Biochemist: The target is protein NATD1 from Euechinoidea: MFTARSICRLVSFQQIRQLNVTGGMASSKKNDLEVNHSLDRQEFFIELDPPDRGVLDYDLLSDGTVDMHHTGVPTSYRGRGIAGQLAKAAFSHFTSERTKMLLTCTYLQKYYKDHPDASPPDLITLPS

The starting binder is a nanobody: QLQLVESGGGLVQAGGSLRLSCTASGFTYRMGWFRQGPGKEREFVASINDSGVGTYYADSVKGRFTISRDNAKNTLYLQMNSLKSEDTAVYYCAAVSEYRRIIIDDPDDYDYWGKGTRVTVSS

Here is the predicted structure of the unmutated complex.
Amino acid sequence: MFTARSICRLVSFQQIRQLNVTGGMASSKKNDLEVNHSLDRQEFFIELDPPDRGVLDYDLLSDGTVDMHHTGVPTSYRGRGIAGQLAKAAFSHFTSERTKMLLTCTYLQKYYKDHPDASPPDLITLPS
Amino acid sequence: QLQLVESGGGLVQAGGSLRLSCTASGFTYRMGWFRQGPGKEREFVASINDSGVGTYYADSVKGRFTISRDNAKNTLYLQMNSLKSEDTAVYYCAAVSEYRRIIIDDPDDYDYWGKGTRVTVSS
């Protein structure tokens, strides 16, 4: 049960789990899945077996802050560290630019609590 | 030529509620509500992404206003509760019709605008 104004979920993709393609090279060892970044969609993503994707979505604000508001991993792909790989890539990207991050996604709030070295605290804003 | 048509404005007492609608004539990527009060500059109210999951609100309306969309009807909504006299304004629907980088609370980043619907909140 969400309690704040944060809108974040590991979205249940039960509705989109159509016919999963098996046999994808899910190499979960040293070379984890590649995290891609679409500037036009304002999204970090990992391609899974089509049409499935892990996503982390953000919005640009006029004060230069990014609102990191959504992290979504299909139910059949949970437990493989996909959301954490998305989070690591997003924090690293915005930290390298020294972009302020508003964490309205409750998963990302928890991720930062568990990994405080993911970003200097002066770049992080938590919603009230 | 995307067209946006707002409706649902009117006169309401403070503490009351109104629901605004905006029907788009075609595909929209991002949509938002802006408003312009008497003698004031146009200001951001709320924004919503194409899926309807990503929403963002100005601090002045958080907890009172809810933005939503029905993509089957190409319609954007703004549910306004606990209205205050400060909410008196012409409310404008705005949209972007293609995927691209956008600063969601900057009116200059929105390509299409409706003519507005007037909301008056009496004390």

Structural biologist: All the structures and effects we discuss are computed predictions, assessed at the interface rather than measured.

Biochemist: Numbering sequentially along each chain, what does the binder edit R30N do?

Structural biologist: Predicted binding is far weaker. R30 forms a salt bridge with the target's D59. Asparagine is shorter and uncharged, and the mutant cannot be placed reliably on the target, which suggests that the charge pair helps anchor the binder.

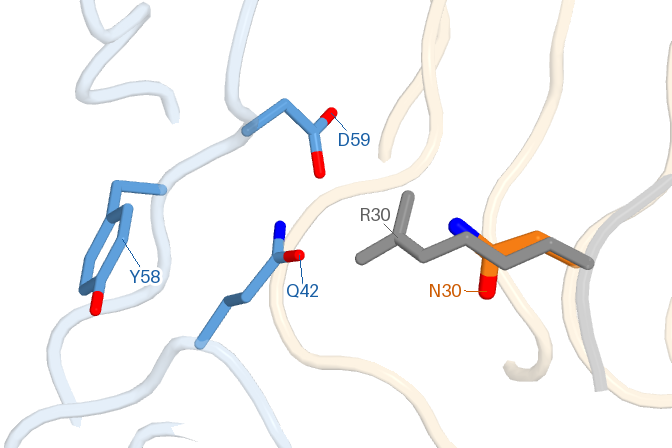
R30N laid onto the earlier pose near target Q42, Y58 and D59, with the old side chain gray, the new one orange and target residues blue. The close-ups each come from a single predicted structure, whose polar contacts are dashed; the text counts only contacts that most of the models share.

Biochemist: What about Y29R?

Structural biologist: It ranks better and becomes the working design. Y29 only grazes the target's D40 and R41, and arginine is similarly peripheral, also brushing target Q42. A positive charge near the acidic D40 may help, though such light contacts don't settle the reason.

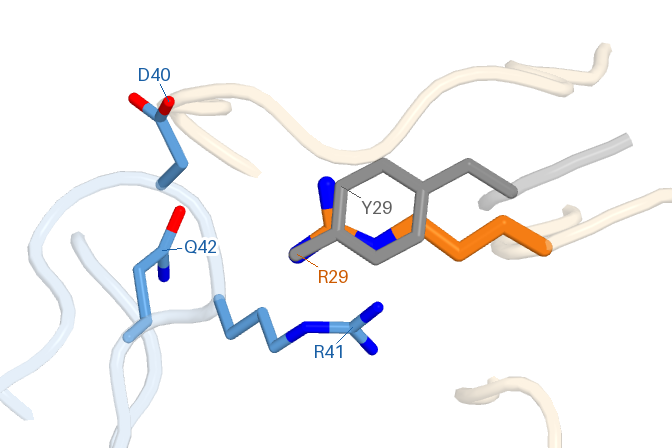
Y29R beside target D40, R41 and Q42.

Biochemist: How does D105I fare?

Structural biologist: It is predicted to be very harmful. D105 rests against target L61 and S62 and hydrogen-bonds to S62, including its backbone. Isoleucine's side chain cannot form those bonds, which may be why no dependable pose emerges.

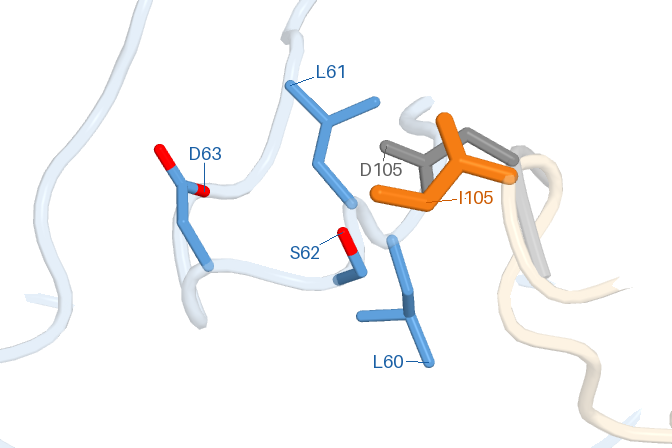
D105I laid onto the earlier pose, with target L60, L61, S62 and D63.

Biochemist: And Y99R?

Structural biologist: This mutant is a poorer predicted binder. Tyrosine lies against the target's R41. Arginine does too, but it brings two positive charges together, and the neighboring binder residue R100 loses its backbone hydrogen bond to target D40. Repulsion plausibly disturbs this stretch of the loop.

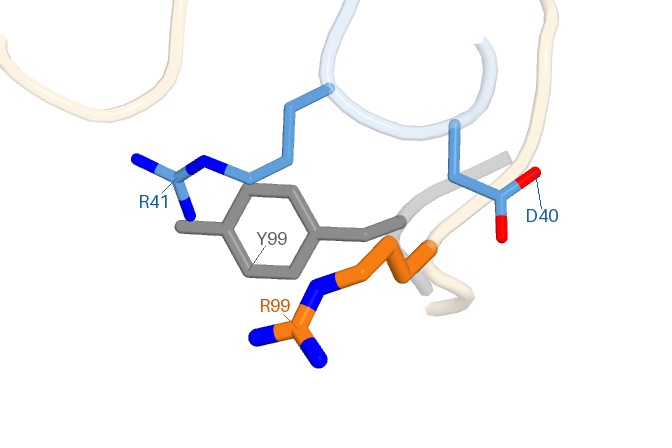
Y99R with target D40 and R41.

Biochemist: What happens with R100W?

Structural biologist: It ranks far worse. The backbone-to-backbone bond with target D40 gives way to tryptophan leaning on target R41, and the binder shifts. Even a main-chain bond can depend on the side chain, perhaps because a bulky ring changes how the loop sits.

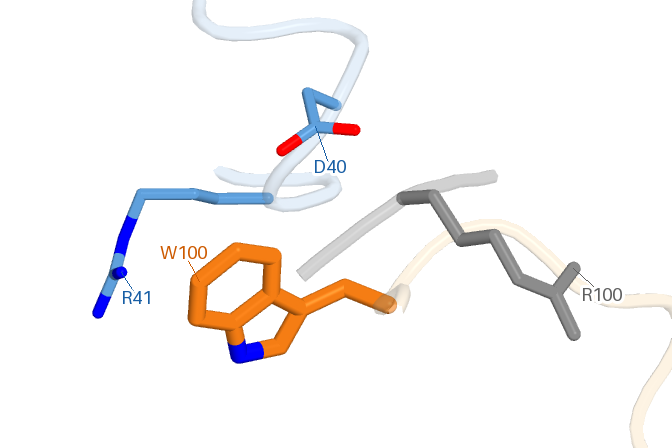
R100W with target D40 and R41.

Biochemist: Does Y56F change anything?

Structural biologist: It is predicted to be harmless, but brings no gain, so Y56 stays. Either ring sits against the target's L61, suggesting that this nonpolar contact has little use for the hydroxyl.

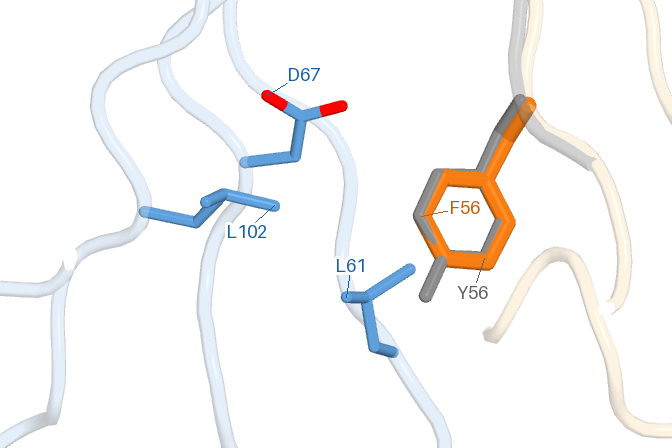
Y56F among target L61, D67 and L102.

Biochemist: Where does R101H come out?

Structural biologist: Predicted binding is much weaker. Both arginine and histidine press against target L60, so the contacts don't explain the drop. Arginine's reach or its positive charge may matter.

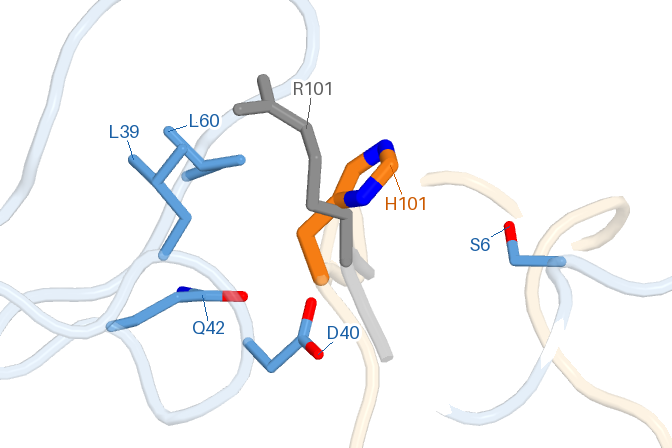
R101H with target S6, L39, D40, Q42 and L60, the old binder laid onto the new pose.

Biochemist: What does D105F do?

Structural biologist: It makes a far poorer predicted binder, with no trustworthy placement. Phenylalanine offers a large nonpolar surface, but that apparently cannot replace the hydrogen bonding between aspartate and target S62.

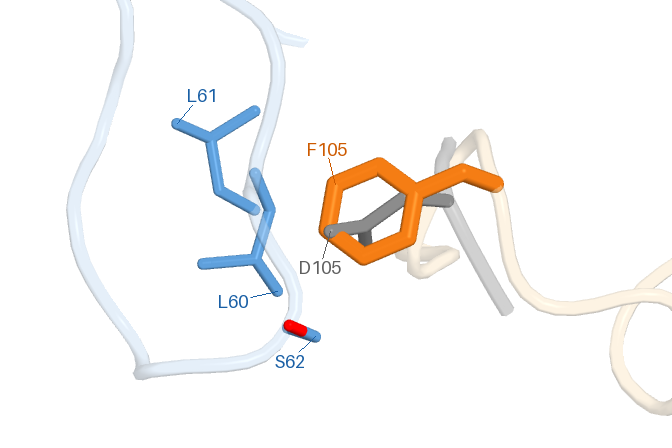
D105F near target L60, L61 and S62.

Biochemist: And next door, D106L?

Structural biologist: That edit is predicted to be helpful, and it joins Y29R in the working design. D106 has no consistent partner on the target, whereas leucine settles against target S62. The gain may come from that added contact, from shedding a negative charge, or both.

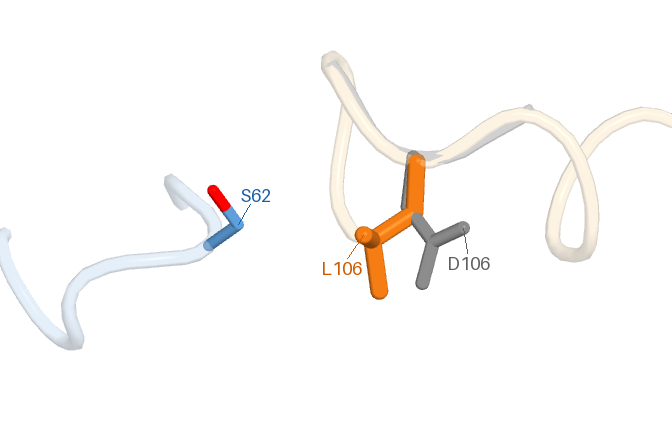
D106L beside target S62.

Biochemist: How does Y99R behave with L106 in place?

Structural biologist: It again ranks worse. Arginine keeps tyrosine's contact with target R41 and now hydrogen-bonds to that residue's backbone. However, the like charges remain close, and binder R100 again loses its bond to target D40. The new bond seems too little to compensate.

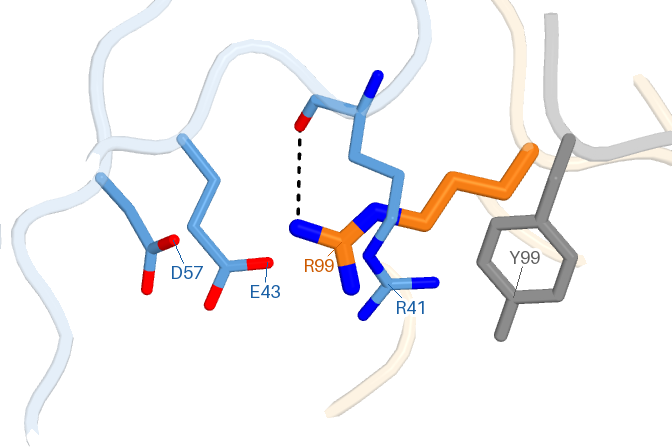
Y99R with target R41, E43 and D57, the old binder laid onto the new pose.

Biochemist: What about I103R?

Structural biologist: Predicted binding is weaker. Isoleucine lies across the target's L60, L61 and S62, while arginine keeps L60 and S62 but misses L61. Binder V53 picks up a contact with target H70, which apparently doesn't offset the poorer hydrophobic fit.

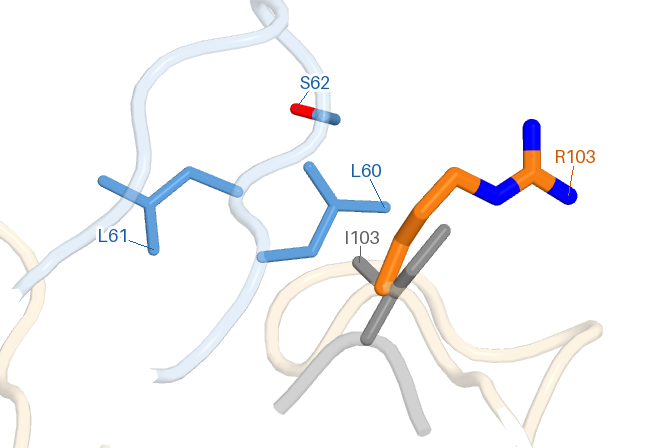
I103R against target L60, L61 and S62.

Biochemist: How does I102S rank?

Structural biologist: Far worse. I102 uses its backbone to hydrogen-bond with target Q42. Serine could in principle do the same, yet the mutant has no reliable pose. The larger, nonpolar side chain may help hold the loop in shape.

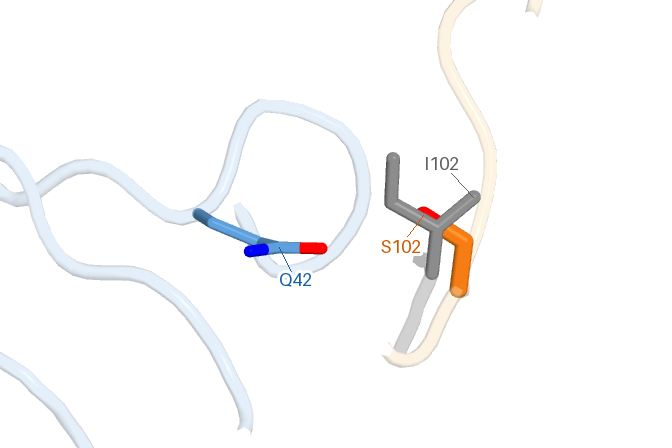
I102S laid onto the earlier pose beside target Q42.

Biochemist: And R101Y?

Structural biologist: It is a much poorer predicted binder. Tyrosine preserves the contact with target L60, just as histidine does. Since neither ring substitutes for arginine, touching L60 is probably only part of this residue's job.

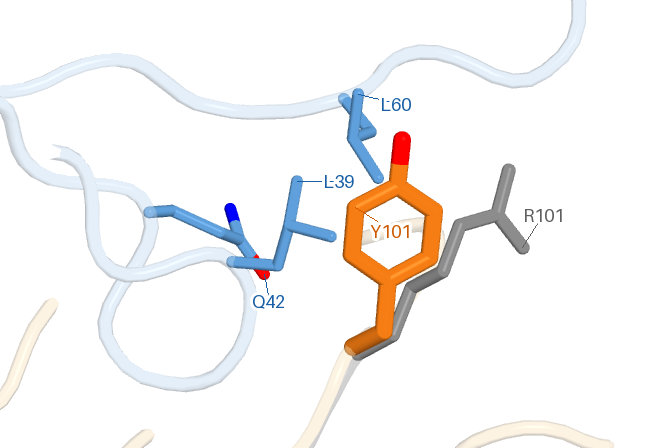
R101Y with target L39, Q42 and L60, the old binder laid onto the new pose.

Biochemist: What comes of D105L?

Structural biologist: Predicted binding is far weaker, and the binder's placement becomes uncertain. Leucine, isoleucine and phenylalanine differ in shape but share this outcome, pointing to aspartate's polar bonds with target S62 as the missing feature.

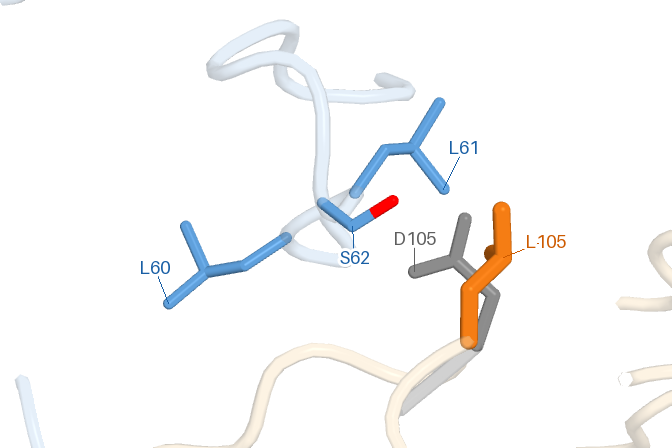
D105L laid onto the earlier pose near target L60, L61 and S62.

Biochemist: How about R100S?

Structural biologist: It is predicted to be very harmful. The backbone bond to target D40 disappears, serine only skims target D40 and Q42, and the binder moves. A new hydrogen bond from binder Y99 to target R41 doesn't rescue it. Bulk alone therefore can't explain both edits here, and arginine itself may position the backbone.

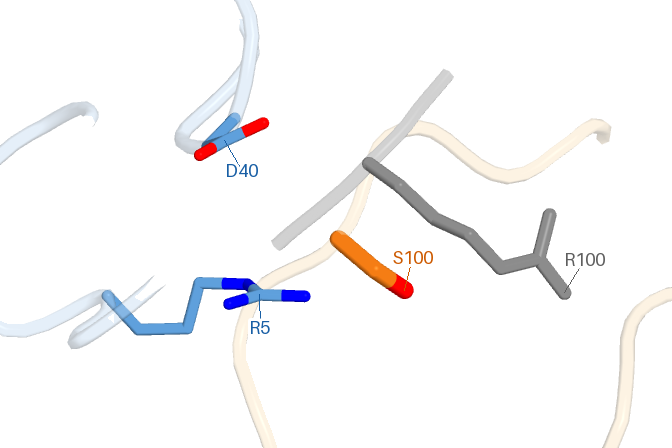
R100S with target R5 and D40.

Biochemist: What does I102M do?

Structural biologist: It ranks about the same, so the working design keeps isoleucine. The binder repositions, but the backbone bond to target Q42 survives. Set beside serine, this suggests that nonpolar bulk matters more than exact shape.

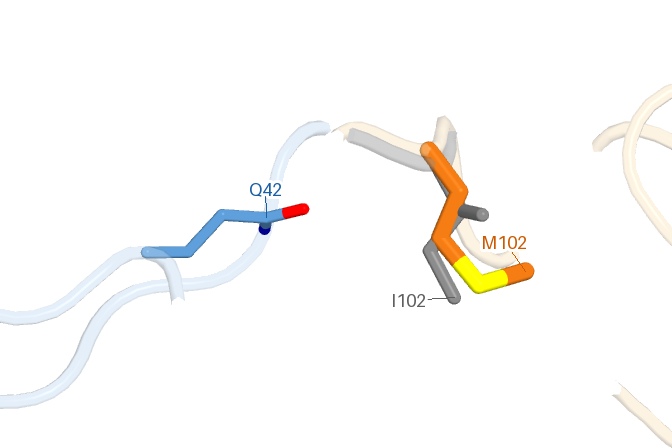
I102M with target Q42, the old binder laid onto the new pose.

Biochemist: And I104N?

Structural biologist: That mutant ranks far worse. I104 nestles against target D59 and L61 while its backbone pairs with that of L60, in a target strand. With asparagine, no convincing pose is found. It is similar in size but polar, so hydrophobic contact probably supports the backbone pairing.

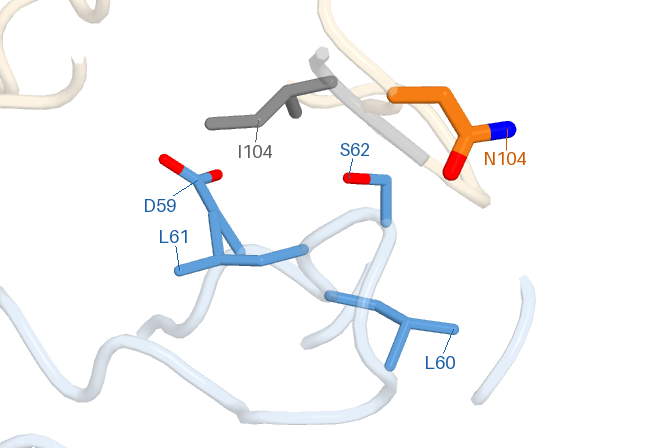
I104N along target D59, L60, L61 and S62.

Biochemist: What is the effect of T55V?

Structural biologist: Predicted binding is stronger, and the edit is kept. Valine swaps threonine's hydroxyl for a methyl, and both residues only brush target D67. Nearby, binder V53 regains the contact with target H70 that it has in the starting design, so the benefit may be indirect.

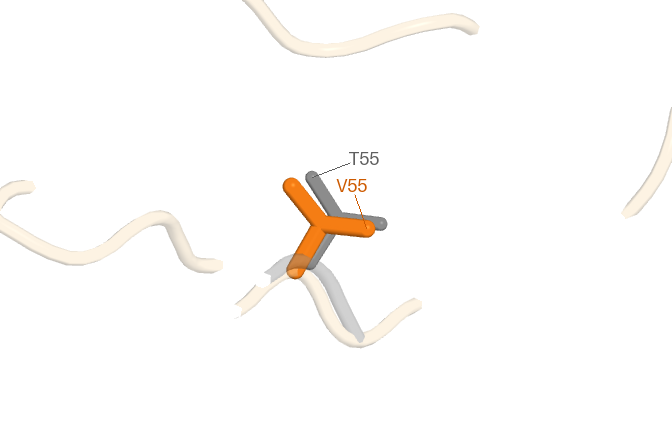
T55V, with no target residue close enough to be drawn.

Biochemist: Which design is best overall?

Structural biologist: The one carrying Y29R, D106L and T55V: QLQLVESGGGLVQAGGSLRLSCTASGFTRRMGWFRQGPGKEREFVASINDSGVGVYYADSVKGRFTISRDNAKNTLYLQMNSLKSEDTAVYYCAAVSEYRRIIIDLPDDYDYWGKGTRVTVSS

It is a far better predicted binder than the start, with a confidently modelled interface. In this complex, its R29 hydrogen-bonds to the backbone of target D40.

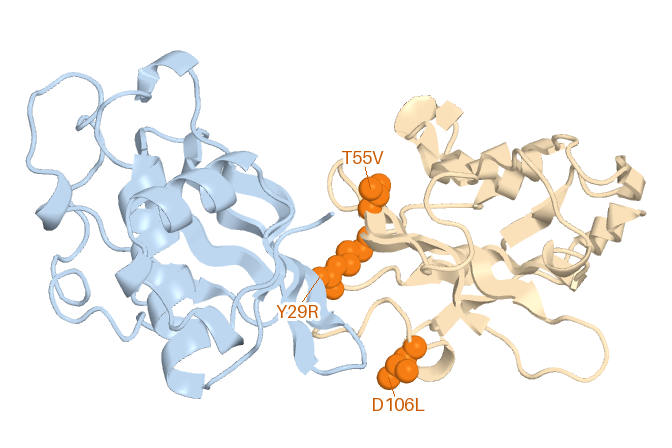
The whole final complex, with the target pale blue, the binder pale orange and the side chains changed by Y29R, T55V and D106L as orange spheres.

Biochemist: So what does this target want from a binder?

Structural biologist: The predictions favor an interface carried by binder residues 99 to 106, running along the target's D40 to Q42 and D59 to S62. They favor tyrosine at 99, arginines at 100 and 101, sizeable nonpolar side chains from 102 to 104, and aspartate at 105 to bond with target S62. Outside that loop, they favor R30 opposite target D59 and accept either tyrosine or phenylalanine at 56. The predicted gains lie at the margins, with R29, V55 and L106.

They argue against a positive charge at 99 beside target R41, hydrophobic residues at 105, polar or charged ones from 102 to 104, and giving up the arginines at 30, 100 or 101.